# Substitutions in a nanobody designed against a YbaB/EbfC family protein

The target was a YbaB/EbfC DNA-binding family protein from Amycolatopsis.

Target sequence: MDGQIQYREFASALRGFRKTLTGIEATADSPGGLVRATTDAHGRLLELELDRRIYRATDSRALAATIAMTVHAAAEAARAEIERIAGELFSR

Starting nanobody (VHH), numbered sequentially along the chain: QVQLVESGGGLVQAGGSLRLSCAASGFSISRWIMYWYRQAPGKEREWVAAINPSGSYTEYADSVKGRFTISRDNAKNTVYLQMNSLKPEDTAVYYCYVYIDDEYWGQGTQVTVSA

Backbone model:
């Protein structure tokens, strides 16, 4: 009886932990706040926000580069959070 | 007083190389995406390259990819553009650029590539 209760609590904690890792998202802003991107750790773009000041940009290629860099930064942040959580789990 | 000052331009033969520098003052470049643009006579200013704050990620216009390399030294508050395999089509005034609360442009440095 006690072993099954402990197993259920352990299994529930594992499911919660796994869901936490698979649900990690991170948000990054471009310097100046023109672009905000949210991704998962695989770099899947989940949200993209563009400030109306983007219409003052000199050309679309510069904006595209800024967006790509911001998406990349969000993905790096999500991966770093996964690594931080994994490090805490295995270090005591 | 944000200021960007480019240097390193000059006259070079086709196939040659130049390294441009952009010295920044009045702000720290370490938090900002930095850009290079160029403008040939009679043409619109065009984007050339961009580099993220840490220097780990770069993007290039198709016309310069593989030949030009953007880099930064945040400790020296300076951005660089290494230009290799130069072509006459690369002849232009090259500008350093940043967006903080507004656009900031350097005064530019002339690059002339002779056949």
């Amino acid at each position: 009886m006690d072993g099954q209760i402990q197993y259920r609590e352990f299994a529930s904690a594992l499911r919660g932990f796994r869901k936490t890792l698979t649900g990690i998202e991170a948000t990054a802003d471009s310097p100046g706040g023109l672009v905000r991107a949210t991704t998962d750790a695989h770099g899947r773009l989940l949200e993209l926000e563009l400030d109306r000041r983007i219409y003052r940009a000199t050309d679309s290629r510069a904006l595209a580069a800024t967006i790509a860099m911001t998406v990349h930064a969000a993905a790096e942040a999500a991966r770093a959070e996964i690594e931080r959580i994994a490090g805490e789990l295995f270090s005591r | 007083q944000v200021q960007l000052v480019e240097s390193g331009g000059g006259l070079v033969q086709a196939g040659g190389s130049l390294r441009l520098s952009c010295a920044a003052s009045g702000f720290s470049i370490s938090r900002w995406i930095m850009y290079w643009y160029r403008q040939a006579p009679g043409k619109e200013r065009e984007w050339v390259a961009a580099i993220n704050p840490s220097g780990s990620y770069t993007e290039y216009a198709d016309s310069v990819k593989g030949r030009f390399t953007i880099s930064r030294d945040n400790a020296k508050n300076t951005v660089y553009l290494q230009m290799n395999s130069l072509k006459p089509e690369d002849t232009a005034v090259y500008y350093c650029y940043v967006y903080i609360d507004d656009e900031y442009w350097g005064q530019g440095t002339q690059v002339t590539v002779s056949a």

All structures and outcomes described here were computed predictions, and none was measured.

## The CDR loops

The first variant carried Trp32Phe in the binder's CDR1 and was disfavored by the calculation relative to the starting design. The substitution kept an aromatic ring but gave up the larger surface and the NH group of the indole. Neither design could be placed on the target with confidence, so no particular contact could account for the result.

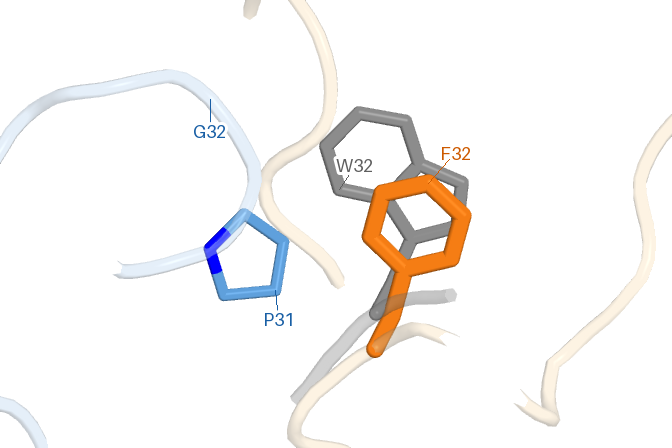
Trp32Phe is shown near target Pro31 and Gly32, with the old side chain in gray, the new one in orange and target residues in blue. Only one of the repeated predictions is pictured each time, with dashes for its possible hydrogen bonds; a bond that most other predictions lack is treated as absent in the text.

Ile51Leu in CDR2 and Tyr99Lys in CDR3, made together on the starting design, were predicted to impair binding. The first moved the branch point of a hydrophobic side chain, while the second replaced an aromatic ring with a flexible, positively charged chain. Although the latter was the greater chemical change, their effects could not be separated, and the model offered no reliable contacts to interpret.

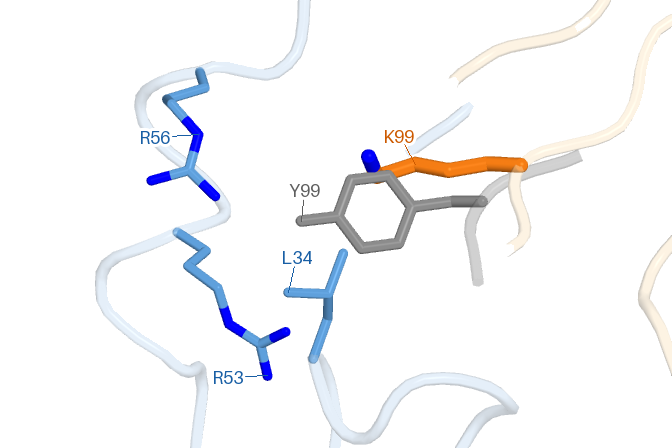
Tyr99Lys is shown with target Leu34, Arg53 and Arg56.

Tyr57Trp in CDR2 was predicted to be harmless, but it brought no clear gain and was not kept. The binder's position on the target remained uncertain. Both side chains offer a broad, flat face, which may explain why one could stand in for the other.

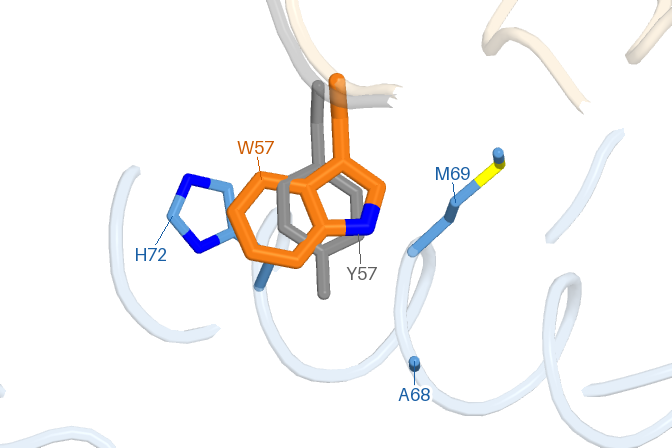
Tyr57Trp is shown beside target Ala68, Met69 and His72.

With Tyr57Thr at the same position, computed binding went down relative to the starting design. Threonine retained a hydroxyl group but lacked the ring and most of the reach of tyrosine. Taken with the tolerance of tryptophan, this suggested that aromatic surface mattered more here than a hydroxyl, although there was no dependable model of the complex to confirm it.

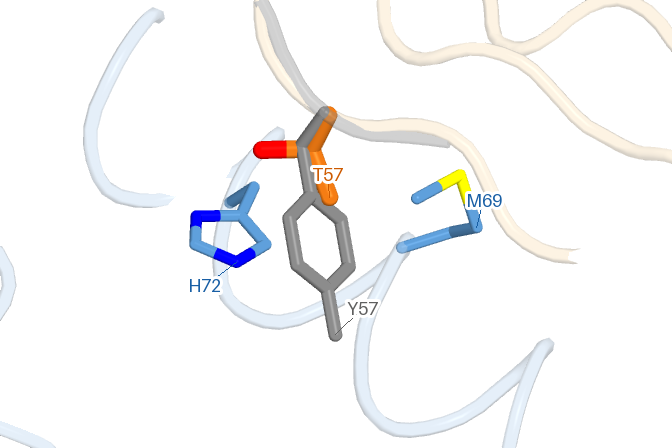
Tyr57Thr is shown with target Met69 and His72, with the earlier binder overlaid on the variant's pose.

Ala50Val, also in CDR2, made the nanobody less likely to bind, by the model. Valine added bulk by branching close to the backbone, where a side chain has little freedom to move aside. Crowding was therefore a possible cause, but the binding geometry was unresolved both before and after the substitution.

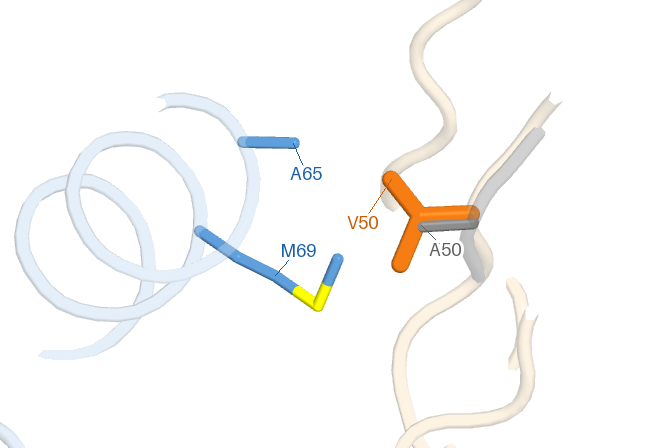
Ala50Val is shown near target Ala65 and Met69.

Ile33Gly in CDR1 was predicted to be harmful, and the starting design remained the best so far. Glycine removed the hydrophobic side chain entirely and allowed the backbone more freedom. Either effect could have been costly, and without a trustworthy placement of the binder they could not be told apart.

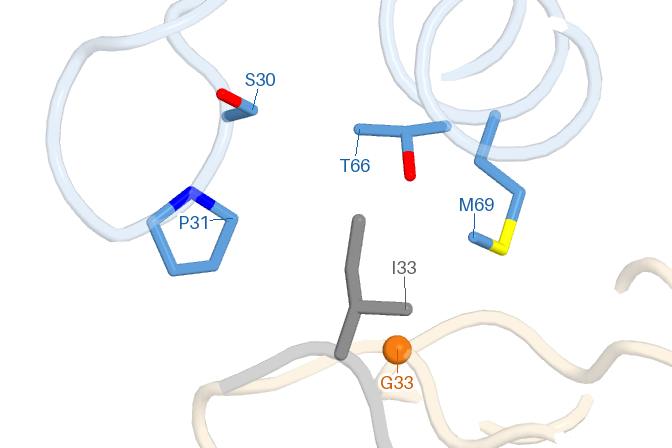
Ile33Gly is shown with target Ser30, Pro31, Thr66 and Met69.

The next variant, Ala50Trp, was disfavored against the starting design. It too lacked a well-defined binding mode. Since a modest enlargement to valine and a much greater one to tryptophan both lowered computed binding, the simplest inference was that binder position 50 had little room for more than a methyl group.

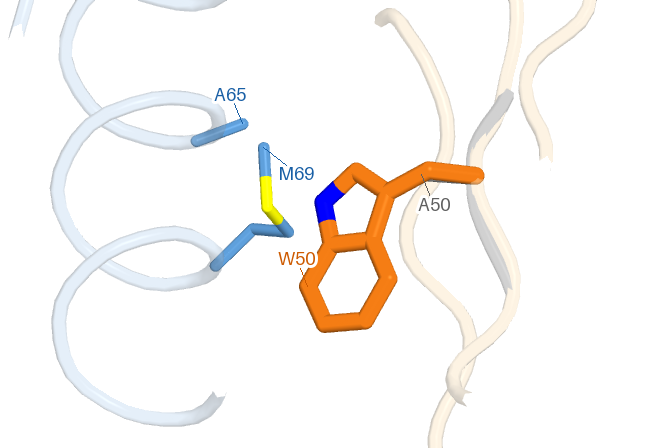
Ala50Trp is shown with target Ala65 and Met69, with the earlier binder superposed on the variant's pose.

Asp101Arg in CDR3 left computed binding about unchanged and was not carried forward. The substitution reversed a charge and lengthened the side chain considerably. Indifference to so large a change suggested that this position contributed little to the interface, although the binder's orientation was still in doubt.

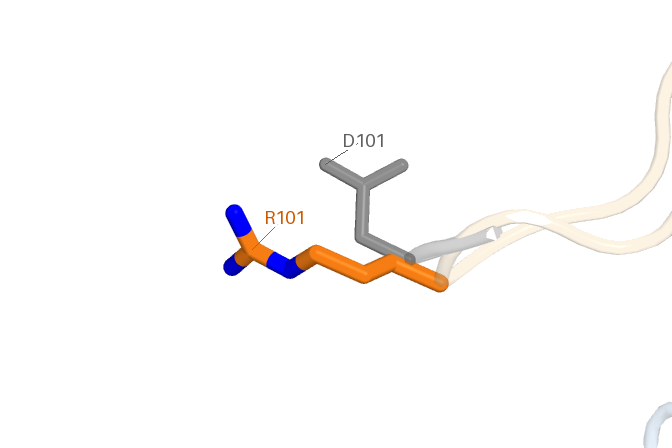
Asp101Arg is shown with no target residue close enough to be drawn.

Trp32Val in CDR1 was predicted to impair binding relative to the starting design. Again, no reliable contacts explained the result. Phenylalanine and valine are both smaller than tryptophan and both were disfavored, so the large indole may have been useful, perhaps in supporting the binder's own loop.

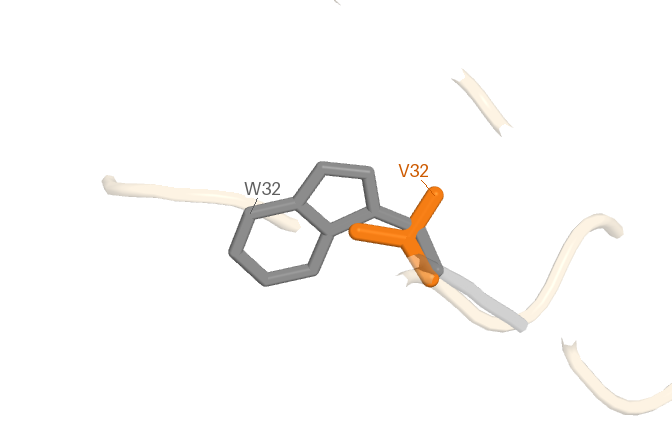
Trp32Val is shown with the earlier binder overlaid on the variant's pose and no target residue near enough to draw.

## Binder positions 33 and 56

Ile33Ala in CDR1 and Ser56Asn in CDR2 were introduced together and were predicted to improve binding. Unlike the starting design, this variant was placed on the target with confidence. Binder Ala33 rested against Met69 on a target helix, while binder Asn56 only grazed target Glu76 farther along it.

One reading, consistent with the result for glycine, was that position 33 needed a side chain, but a small one. A methyl group could meet the methionine where isoleucine might crowd it and glycine would offer nothing. Neither substitution was tested alone, however, so the gain belonged to the pair. Both were carried forward in what became the best design so far.

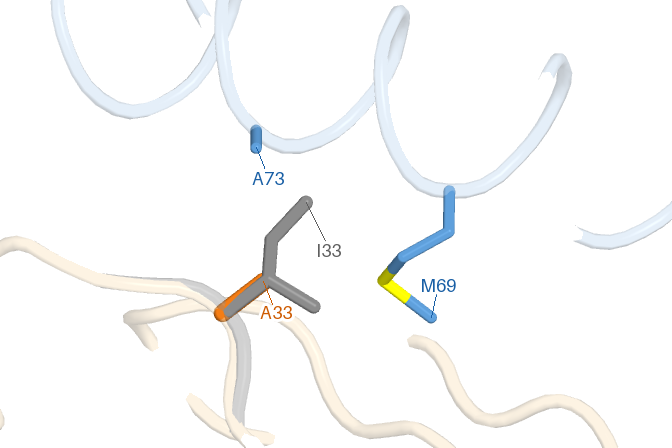
Ile33Ala is shown with target Met69 and Ala73, with the earlier binder overlaid on the variant's pose.

## Binder position 99 in CDR3

Tyr99Pro, made on this new design, sent computed binding sharply down. Binder Tyr99 had lain against target Asp29, Ser30, Pro31, Gly32 and Gly33, at the end of a strand and in the loop that followed. With proline, the model no longer settled on a binding mode. A loop rich in glycine and proline exposes peptide planes and a nonpolar ring, both good partners for an aromatic face. Proline in the binder probably could not cover that surface, and its constrained backbone may also have distorted CDR3.

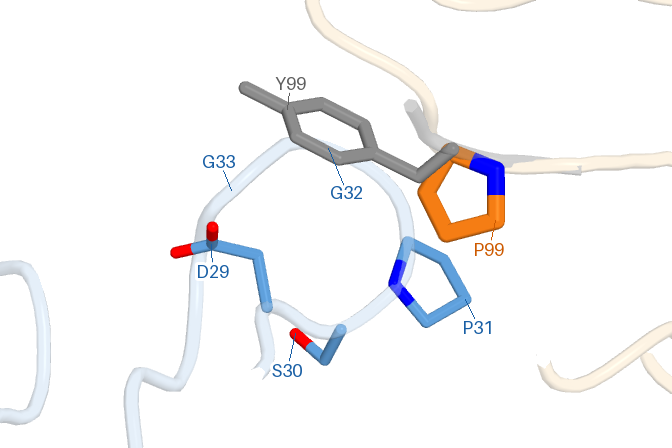
Tyr99Pro is shown with target Asp29 through Gly33, with the variant overlaid on the earlier design's pose.

Tyr99Gln was also strongly disfavored against the best design so far. The tyrosine's contacts with the target loop again gave way to an uncertain placement. Glutamine places no unusual restriction on the backbone and can form hydrogen bonds, so loss of the ring was the likeliest cause common to both variants. The earlier variant containing Tyr99Lys fitted this view, though it carried a second substitution. Binder Tyr99 was retained.

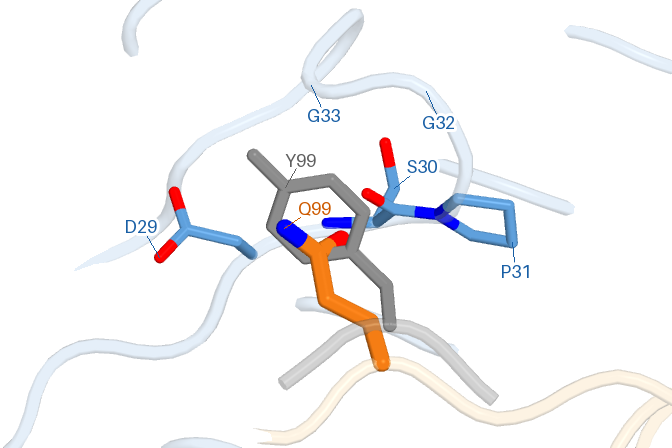
Tyr99Gln is shown beside target Asp29, Ser30, Pro31, Gly32 and Gly33.

## Residues facing the target helix and the Pro31 loop

Asn52Ser in CDR2 was predicted to improve binding greatly. Binder Asn52 had made only glancing contact with target Met69, His72 and Glu76, whereas Ser52 formed a hydrogen bond to that glutamate. A hydroxyl is a good donor to a carboxylate, and the shorter side chain may have reached a geometry that the amide could not, perhaps letting CDR2 fit the helix more closely. Ser52 joined Ala33 and Asn56 in the best design so far.

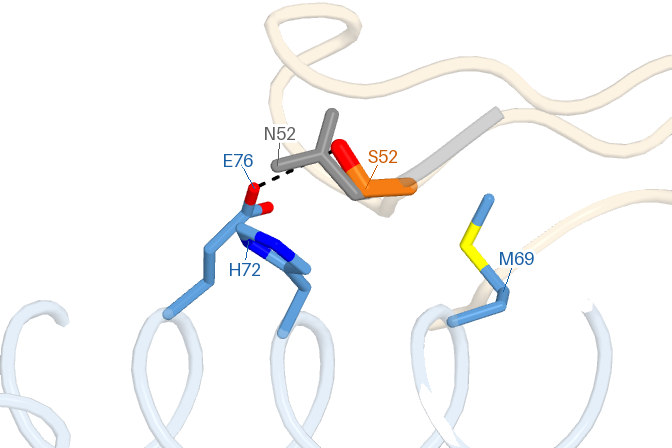
Asn52Ser is shown with target Met69, His72 and Glu76.

With Tyr97Asn at the base of CDR3, computed binding went up again. Binder Tyr97 had leaned on target Pro31 and formed a hydrogen bond to the backbone of target Gly32. Asn97 kept contact with the proline but lost that bond. Meanwhile, binder Glu103 exchanged its packing against target Gly32 for a hydrogen bond to the backbone of that residue, and it gained contact with target Pro31.

The smaller side chain therefore seemed to make room for a neighbor to take over the backbone interaction. Judged at position 97 alone, the substitution would have looked like a loss, since the new contacts arose elsewhere in CDR3. This variant became the best design so far.

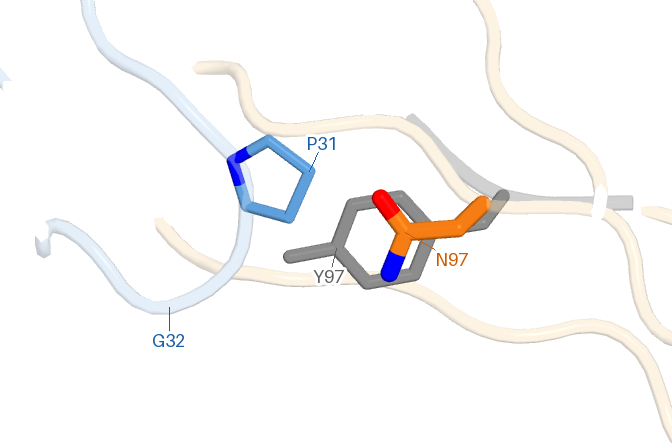
Tyr97Asn is shown beside target Pro31 and Gly32.

Thr58Leu in CDR2, combined with Asn97Arg in CDR3, made the nanobody far less likely to bind, by the model. Binder Thr58 had only brushed target Met69, and binder Asn97 had sat against target Pro31. The variant could not be positioned reliably. A long, charged arginine might have disturbed binder Glu103 at the target loop, while leucine might have altered the strand bearing binder Tyr57. The loss could not be assigned to either substitution, and neither was kept.

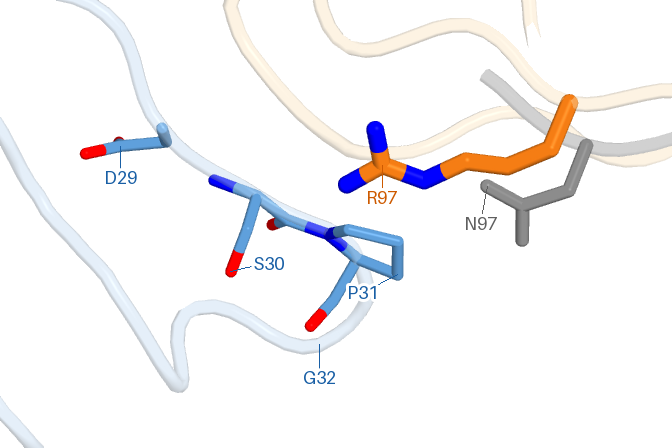
Asn97Arg is shown with target Asp29, Ser30, Pro31 and Gly32.

Tyr35Leu in CDR1 and Ser52Leu in CDR2 were together predicted to be very harmful. Binder Tyr35 had bridged the target's loop and helix by contacting Pro31 and Met69, and binder Ser52 had supplied a hydrogen bond to target Glu76. With leucine at both positions, the model found no convincing arrangement of the complex. Leucine lacks both the flat reach of tyrosine and the hydroxyl of serine, so either substitution, or both, could have been responsible. The variant was set aside.

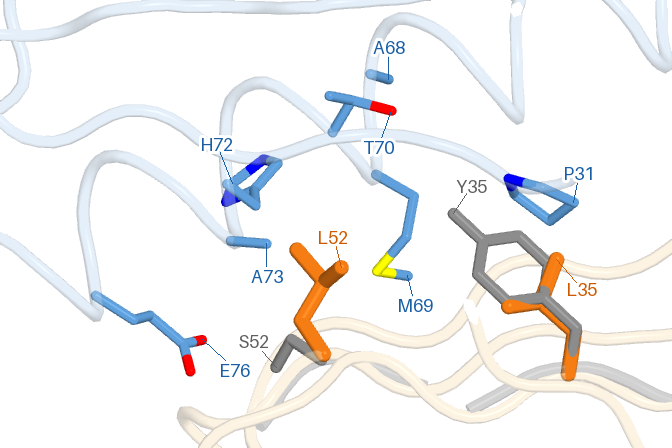
Tyr35Leu and Ser52Leu are shown among target residues including Pro31, Met69, His72 and Glu76, with the variant overlaid on the earlier design's pose.

## The interface as a whole

The best design overall carried Ile33Ala, Asn52Ser, Ser56Asn and Tyr97Asn. The calculation favored it by a wide margin over the starting nanobody, and its interface was modelled with confidence.

Final sequence: QVQLVESGGGLVQAGGSLRLSCAASGFSISRWAMYWYRQAPGKEREWVAAISPSGNYTEYADSVKGRFTISRDNAKNTVYLQMNSLKPEDTAVYYCNVYIDDEYWGQGTQVTVSA

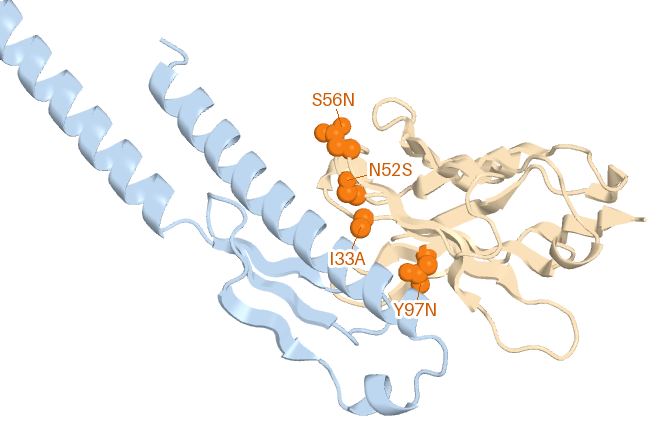
The final complex is shown with the target in pale blue, the binder in pale orange and the side chains that differ from the start as orange spheres.

The predictions favored a binder that covered both the target's Pro31 loop and its helical face from Arg61 to Glu76. At the loop, they favored an aromatic ring at binder position 99, spread across target Asp29 to Gly33. Binder Tyr35, framework Tyr37, a compact Asn97 and Glu103 gathered around target Pro31, with the glutamate also bonding to the loop's backbone.

On the helix, the favored arrangement surrounded target Met69 with small side chains at binder positions 33 and 50 and aromatic rings at 35 and 57. Target Glu76 accepted hydrogen bonds from the short, polar Ser52 and Ser54 of the binder, while binder Pro53 met target Ala73. Toward the other end, binder Trp47 covered target Ala62 and Ala65, binder Glu59 also contacted Ala65, and binder Asp62 formed a salt bridge with target Arg61. Binder Lys65 lay close to that arginine, a possible repulsion that no variant tested.

The calculations argued against losing the ring at binder position 57 or 99, enlarging Ala50, shrinking Trp32 or reducing position 33 to glycine, although the results at 32, 33, 50 and 57 came from designs of uncertain placement. Arginine at 97 and leucine at 35, 51, 52 or 58 were disfavored only within paired substitutions. Overall, the predictions favored aromatic faces on the target loop, alanines flanked by aromatic rings around target Met69, and short hydrogen-bond donors beside target Glu76.